The starting design was a 113-residue nanobody (VHH) modelled against a DNA-binding response regulator from Bacillaceae, possibly a single domain of it.

Target sequence: MLIRVMIADKDKRVIARIRYYLKDHKDIKIIVMCDNGNDLVYQYKKWKPDLIITEVDLPSMNGLEVMKQCYQLGDQIHFIFLAEDEKHALAALELDAIDFLVKPFRSFRLSKAIEKAKRVIASKRERYSFNNLPVKYNKGVYYIKKEEIYFIEKIGKKCVIYTDAEIVETRENIGELLPQLDDTFFLSHRSYIINLEKVTEISPYKETYIAYFDGVNRQAKISKLKINEVKERVSLFL

Starting nanobody: EVQLVESGGGVVQPGGSLRLSCVASRITLSGSPMAWYRQTPGNQRDWLATITSRGVAIYADSVKGRFTVSRDNAKNTVYLQMNSLRPEDTALYYCRDNYYSYWGQGTLVTVSS

Co-folded model of the target and the binder:
């Protein structure tokens, strides 16, 4: 996981020290360095970093004001603040800053703040991956919100994904798609993956069962061997 | 399943006031920054305010001084107090949990005579 970092301080020696302390972190990339608050806001809009490490006392716009501006843009960006003393530590915490470091700080102290940031950023990225299914097509990748998927059907050498907005085809097989789905999805039949939260009716049909979905004029099969587990799991969403 | 439910919308005359509520279920709001947005037909959602997990409020220029966001963590609720309402405030109002990235369904506010 690569974490894209911006650093801001009017003192170039502090920036150099931070770069030195972070040189061995292979998962950290410093993408922009700034020396004033207005540039920091401008560069944030341009580069959309994962993490900002900034002095509070910046020319043009102090670091706390920069953080407030970032909230106005609707994204929560993670901040680590640097300062000469603890005067602003409470204010920074109240804005949900990751950490606040008083200068001079040692490498271990910065590393501790970075590890906090990594955990928070990793959790945020896990949420995005949890919510979306990447689907390969031709020469690209199509991202489908998992909550929009009713079911997936294997037809020949392709899988067909039925959603609220559209029907998506892929050459990926069920074995490639299933591990990327969460536990609201279930392999109901060798050729079907169903979204348990969207099942509205189950009825017997010959040697199998049929799962119905509201708003989709298509059905999925449930094997005789799987029916009891499907019924049990669907009850967890009622 | 996580739900954010907005309420308190309705019809009000220009210059009037409304208080919106956003109640969460299946999650605890105390650790989450919460935000309010609004949307008119054919437009994207506009950010109005954010309240941090520690209770610090940040406002869009268009509503600063008229709107107040607050939170009651014991009731798992976020509020938007809207004063001096104008016809251009007519919109569908949404709350958002910025930590878990959940949206509410919205509550309609209509400002007209």
């Amino acid at each position: 996981m690569l974490i894209r970092v911006m650093i801001a301080d009017k003192d170039k020696r502090v920036i150099a020290r931070i770069r030195y302390y972070l040189k061995d972190h292979k998962d950290i990339k410093i993408i922009v360095m700034c020396d004033n608050g207005n540039d920091l806001v401008y560069q944030y809009k341009k580069w959309k970093p994962d993490l900002i490490i900034t002095e509070v006392d910046l020319p043009s716009m102090n670091g706390l004001e920069v953080m407030k501006q970032c909230y106005q843009l609707g994204d929560q960006i993670h901040f680590i603040f640097l300062a000469e003393d603890e005067k602003h530590a409470l204010a920074a915490l109240e804005l949900d800053a990751i950490d606040f470091l008083v200068k001079p700080f040692r490498s271990f102290r910065l590393s501790k703040a970075i590890e906090k940031a990594k955990r928070v950023i990793a959790s945020k990225r896990e949420r995005y991956s949890f919510n979306n299914l990447p689907v390969k097509y031709n020469k690209g990748v199509y991202y489908i919100k998992k909550e929009e998927i009713y079911f997936i059907e294997k037809i020949g050498k392709k899988c067909v994904i039925y959603t609220d907005a559209e029907i998506v085809e892929t050459r990926e097989n069920i074995g490639e798609l299933l591990p990327q789905l969460d536990d609201t999805f279930f392999l109901s039949h060798r050729s079907y993956i169903i979204n348990l939260e969207k099942v509205t009716e189950i009825s017997p049909y010959k040697e199998t069962y049929i799962a119905y979905f509201d708003g989709v004029n298509r059905q999925a099969k449930i094997s005789k061997l799987k029916i009891n587990e499907v019924k049990e799991r669907v009850s967890l969403f009622l | 399943e996580v739900q954010l439910v907005e309420s308190g919308g309705g019809v009000v005359q220009p210059g009037g006031s409304l208080r919106l509520s956003c109640v969460a279920s299946r999650i605890t709001l105390s650790g989450s920054p919460m935000a309010w947005y609004r949307q008119t037909p054919g437009n994207q959602r506009d950010w109005l305010a954010t309240i941090t997990s520690r209770g610090v409020a940040i406002y869009a220029d268009s509503v600063k001084g008229r709107f107040t966001v607050s939170r009651d963590n014991a009731k798992n609720t976020v509020y938007l107090q809207m004063n001096s309402l104008r016809p251009e405030d007519t919109a569908l109002y949404y709350c958002r949990d910025n930590y878990y990235s959940y949206w509410g369904q919205g509550t309609l506010v209509t400002v007209s005579s």

Numbering is sequential along each chain, and residues belong to the nanobody unless marked as the target's. CDR2 supplied most of the initial interface. Thr50, Thr52 and Ile58 gathered around target Tyr71, Arg54 and Val56 lay against target Glu94, and Ser53 hydrogen-bonded to target Asp96. Outside this loop, Pro33, Trp47 and Tyr100 met target Gln76, Gln72 and Arg127, respectively. Every structure and binding outcome described here was predicted by computation, not measured.

The first trial, Ser53Leu in CDR2, lowered predicted affinity. Serine had hydrogen-bonded to target Asp96 through both backbone and side chain, whereas leucine rested against it with only the backbone bond. Trading a hydroxyl for a hydrocarbon beside a carboxylate was the likely cost.

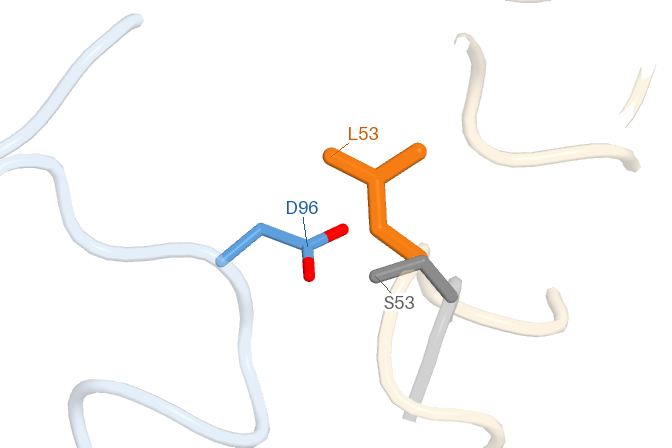
Ser53Leu beside target Asp96, with the old side chain in gray, the new one in orange and the target in blue. These views use one predicted model apiece and draw its polar contacts as dashes; the text follows the consensus of the predictions, so the two can differ.

Trial 2 combined Tyr59His in CDR2 with Asn98Asp in CDR3, and computed binding went down. Tyr59 had only grazed target Gln72, and histidine found no lasting contact. Asp98 turned a marginal contact with target Gln76 into a hydrogen bond between backbones. These contacts did not explain the loss.

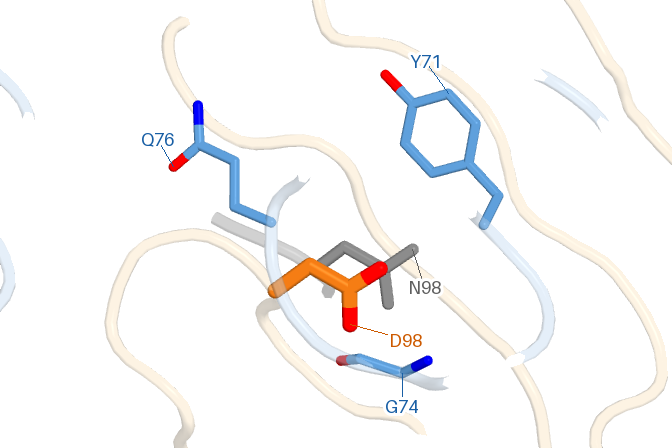
Asn98Asp with target Tyr71, Gly74 and Gln76.

Val56Trp, in trial 3, was expected to hurt binding. Valine had fitted against target Glu94 and Leu95, while tryptophan could not be placed reliably. The indole may have been too bulky for this spot.

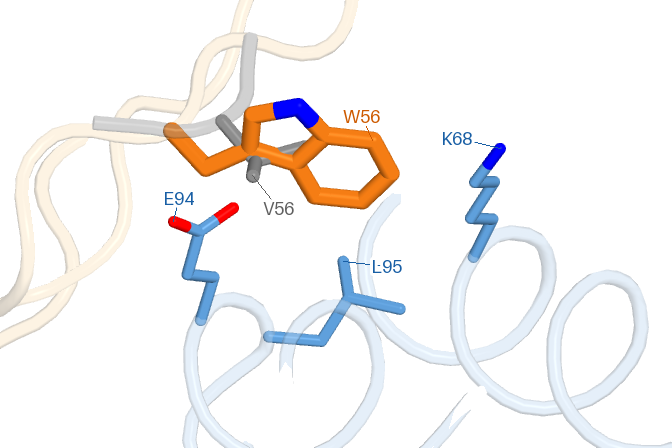
Val56Trp near target Lys68, Glu94 and Leu95.

In trial 4, Thr52Arg brought a large predicted loss. Threonine had nestled against target Tyr71 and Leu95 and hydrogen-bonded to the backbone of target Glu94. The arginine's placement was uncertain, but a long, charged side chain probably could not reproduce that close fit.

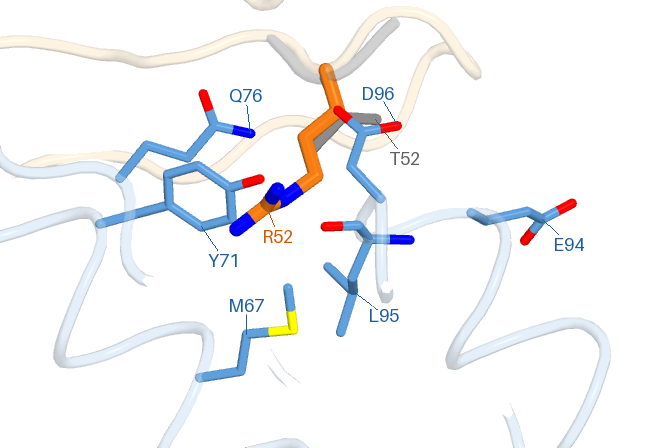
Thr52Arg laid onto the parent's pose, among target residues including Tyr71, Glu94, Leu95 and Asp96.

Trial 5 paired Ser53Thr with Val56Ala, and predicted affinity was higher. Thr53 kept both hydrogen bonds to target Asp96 and added packing against it, as threonine offers a methyl group alongside its hydroxyl. Ala56 still touched target Glu94 but no longer reached target Leu95, which Ile58 now contacted. Thr52 also gained contact with target Asp96. Neither mutation was tested alone, and both were carried forward in the new parent.

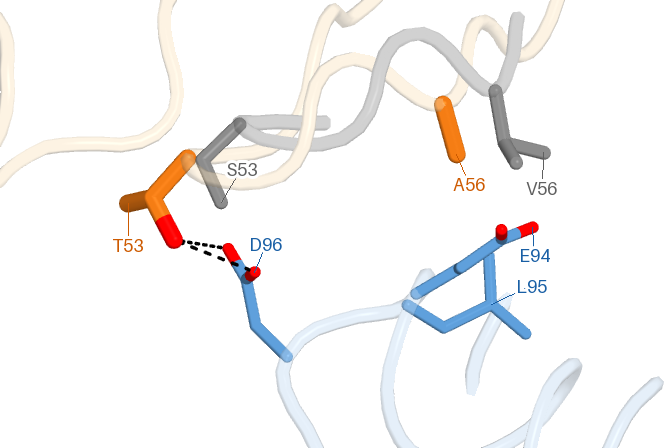
Ser53Thr and Val56Ala with target Glu94, Leu95 and Asp96.

Tyr99Phe in CDR3, the mutation in trial 6, was predicted to be advantageous. Tyrosine had lain against target Gln76 and Lys124, whereas phenylalanine settled against target His78, Val120 and Lys124. Without its hydroxyl, the ring may have better suited this partly nonpolar patch. Nearby, Arg96 exchanged a hydrogen bond to the backbone of target Gly74 for a salt bridge with target Asp75, while Asn98 gained packing against that aspartate and a backbone bond to target Gln76. This design became the parent.

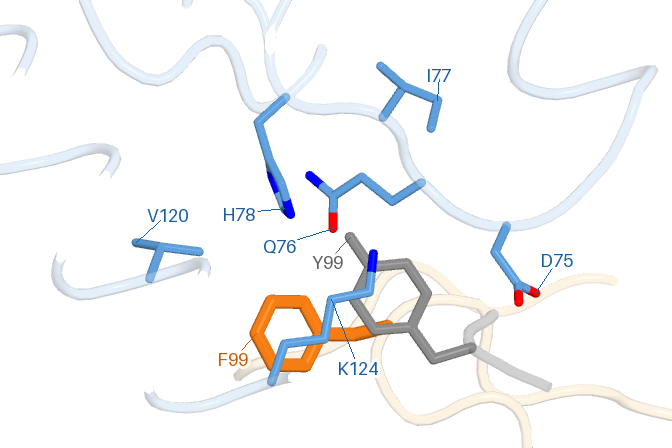
Tyr99Phe among target residues including Gln76, His78, Val120 and Lys124.

With Ser101Asp and Tyr102Arg in trial 7, computed binding went down sharply. Ser101 had hydrogen-bonded to target Asp75, but aspartate merely brushed target Lys145. Arg102 kept a hydrogen bond to target Asn131 and formed a salt bridge with target Glu147, though the ring's packing was gone. Arg96 and Asn98 also let go of target Asp75, and Pro33 of target Gln76. Together, these losses apparently outweighed the new charge pair.

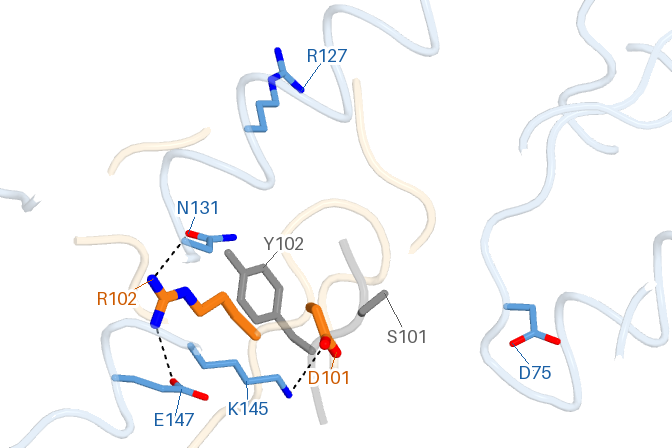
Ser101Asp and Tyr102Arg with target Asp75, Arg127, Asn131, Lys145 and Glu147.

Trial 8 made Pro33Ser in CDR1, for a predicted loss. Proline had sat against target Tyr71 and Gln76, and serine replaced that packing with hydrogen bonds to the glutamine. Since polar groups must give up water to pair, the new bonds may have been worth less than the ring's fit.

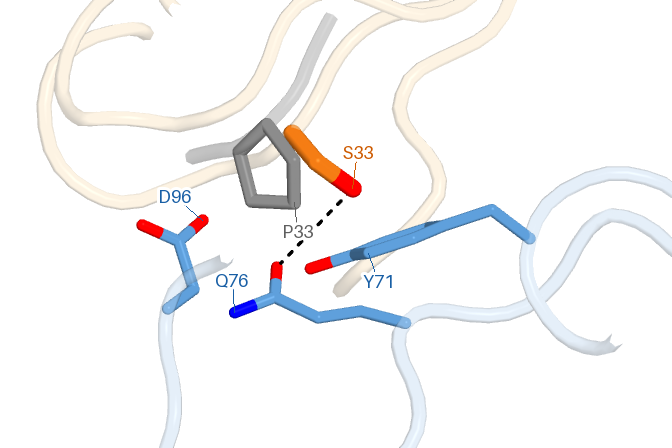
Pro33Ser near target Tyr71, Gln76 and Asp96.

Asn98Gln, in trial 9, gave much higher predicted affinity. Glutamine preserved the packing against target Asp75 and the backbone bond with target Gln76, and added hydrogen bonds to the backbone of target Tyr71 and Gly74. One extra methylene seems to have brought the amide within reach of those groups. The mutation was kept in the parent.

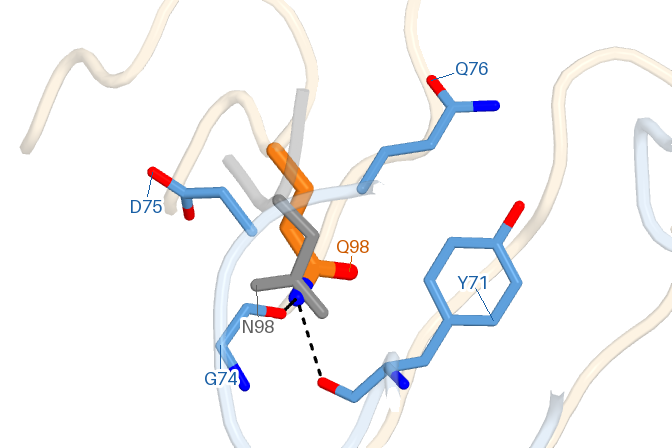
Asn98Gln with target Tyr71, Gly74, Asp75 and Gln76.

Trial 10 introduced Thr52Tyr, which was predicted to be severely damaging. Tyrosine still touched target Tyr71, Leu95 and Asp96 but lacked threonine's bond to the backbone of target Glu94. Although Arg54 picked up target Leu93, Ala56 lost target Glu94 and Ile58 lost target Tyr71, suggesting that the large ring displaced its CDR2 neighbors.

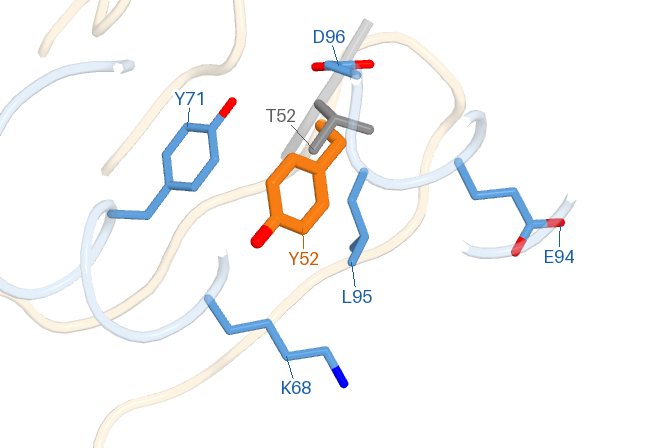
Thr52Tyr among target Lys68, Tyr71, Glu94, Leu95 and Asp96.

Arg96Ser and the reversion Phe99Tyr, made together in trial 11, were expected to hurt binding greatly. Serine had no stable contact to replace arginine's salt bridge with target Asp75. Tyr99 retained the ring's packing and even hydrogen-bonded to the backbone of target Val120. Gln98 lost its bond to target Gly74 while gaining one to target Gln76, which Pro33 no longer touched. The missing salt bridge plausibly mattered, but tyrosine had already fared worse than phenylalanine, so both mutations may have contributed.

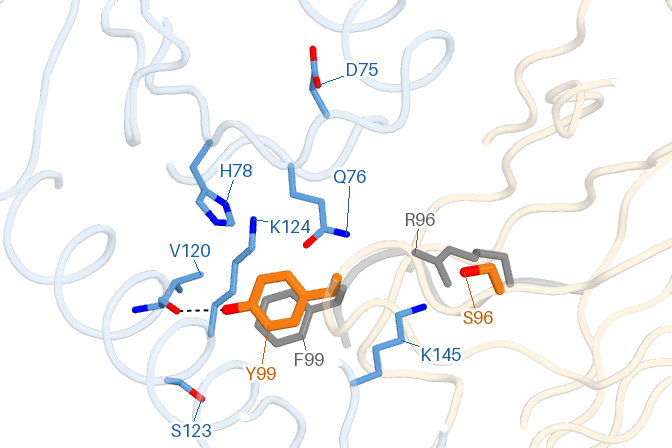
Arg96Ser and Phe99Tyr with target residues including Asp75, His78, Val120 and Lys124.

In trial 12, Arg96Lys with Tyr102Leu was predicted to be tolerated, leaving computed binding about the same. Lysine maintained the salt bridge with target Asp75. Leucine only skimmed target Asn131, giving up tyrosine's hydrogen bond to it and the contact with target Arg127. Unless the two effects cancelled, either positive side chain served at position 96 and the ring at 102 added little. The parent was retained.

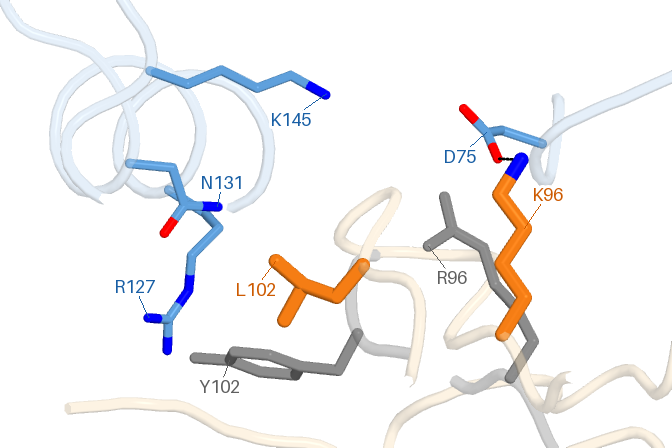
Arg96Lys and Tyr102Leu with target Asp75, Arg127, Asn131 and Lys145.

Trial 13 tested Ser101Asp alone, and predicted affinity was lower. Aspartate formed a salt bridge with target Lys145, but serine's hydrogen bond to target Asp75 and its contact with target Tyr128 disappeared. Arg96 and Phe99 gained contacts, yet Gln98 lost its hold on target Gly74, Asp75 and Gln76. A new carboxylate near target Asp75 may have unsettled the loop through repulsion.

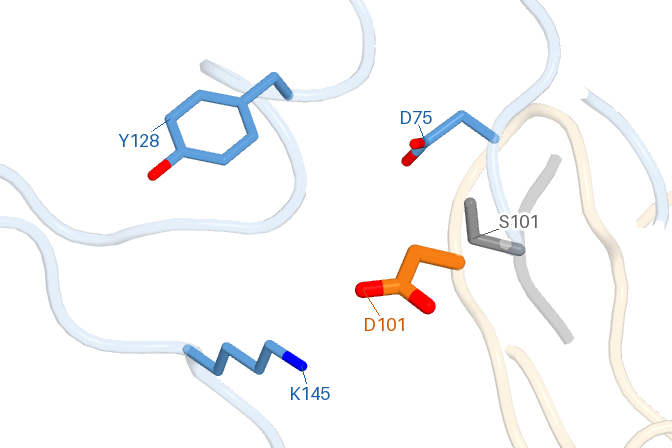
Ser101Asp with target Asp75, Tyr128 and Lys145.

Thr50Val and Ala56Ile in trial 14 produced a large predicted loss. The two positions kept their respective partners, target Tyr71 and Glu94, so their own contacts offered no explanation. Farther away, Trp47 gained contacts with target Tyr71 and Arg96 with target Gly74, but Arg96 and Ser101 lost their bonds to target Asp75, and Gln98 its backbone bond to target Gln76. The CDR2 mutations may have shifted the nanobody at CDR3's expense.

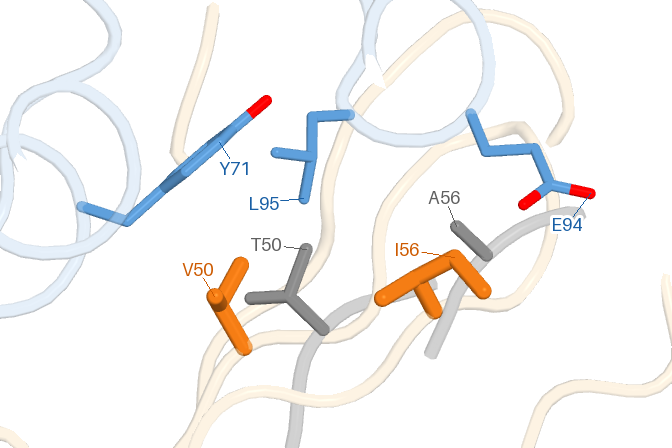
Thr50Val and Ala56Ile with target Tyr71, Glu94 and Leu95.

The best design overall came from trial 9 and carried Ser53Thr, Val56Ala, Asn98Gln and Tyr99Phe. Its predicted affinity was far higher than that of the starting design, and its interface was modelled with confidence, although Glu1 lay near the like charges of target Glu147 and Glu197.

Final nanobody: EVQLVESGGGVVQPGGSLRLSCVASRITLSGSPMAWYRQTPGNQRDWLATITTRGAAIYADSVKGRFTVSRDNAKNTVYLQMNSLRPEDTALYYCRDQFYSYWGQGTLVTVSS

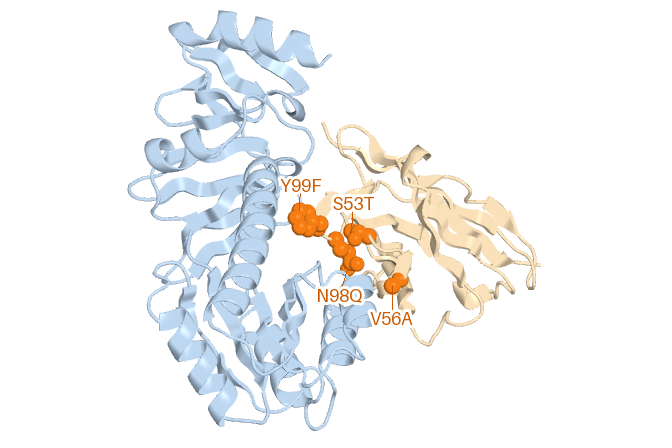
The final complex, with the target in pale blue, the nanobody in pale orange and the side chains that differ from the start as orange spheres.

Against target Tyr71 and Glu94 to Asp96, the predictions favored a compact CDR2: threonines at 52 and 53 that both packed and hydrogen-bonded, accompanied by Thr50 and a small residue at 56, with Pro33 packing alongside from CDR1. Around target Asp75, they favored a positive charge at 96, a glutamine at 98 long enough to reach the target backbone, and a neutral hydroxyl at 101. Phenylalanine at 99 suited target His78, Val120 and Lys124, while position 102 appeared more forgiving. The predictions argued against bulk at 52 or 56, leucine at 53, serine at 33 and aspartate at 101, and against any new salt bridge that came at the cost of the network around target Asp75.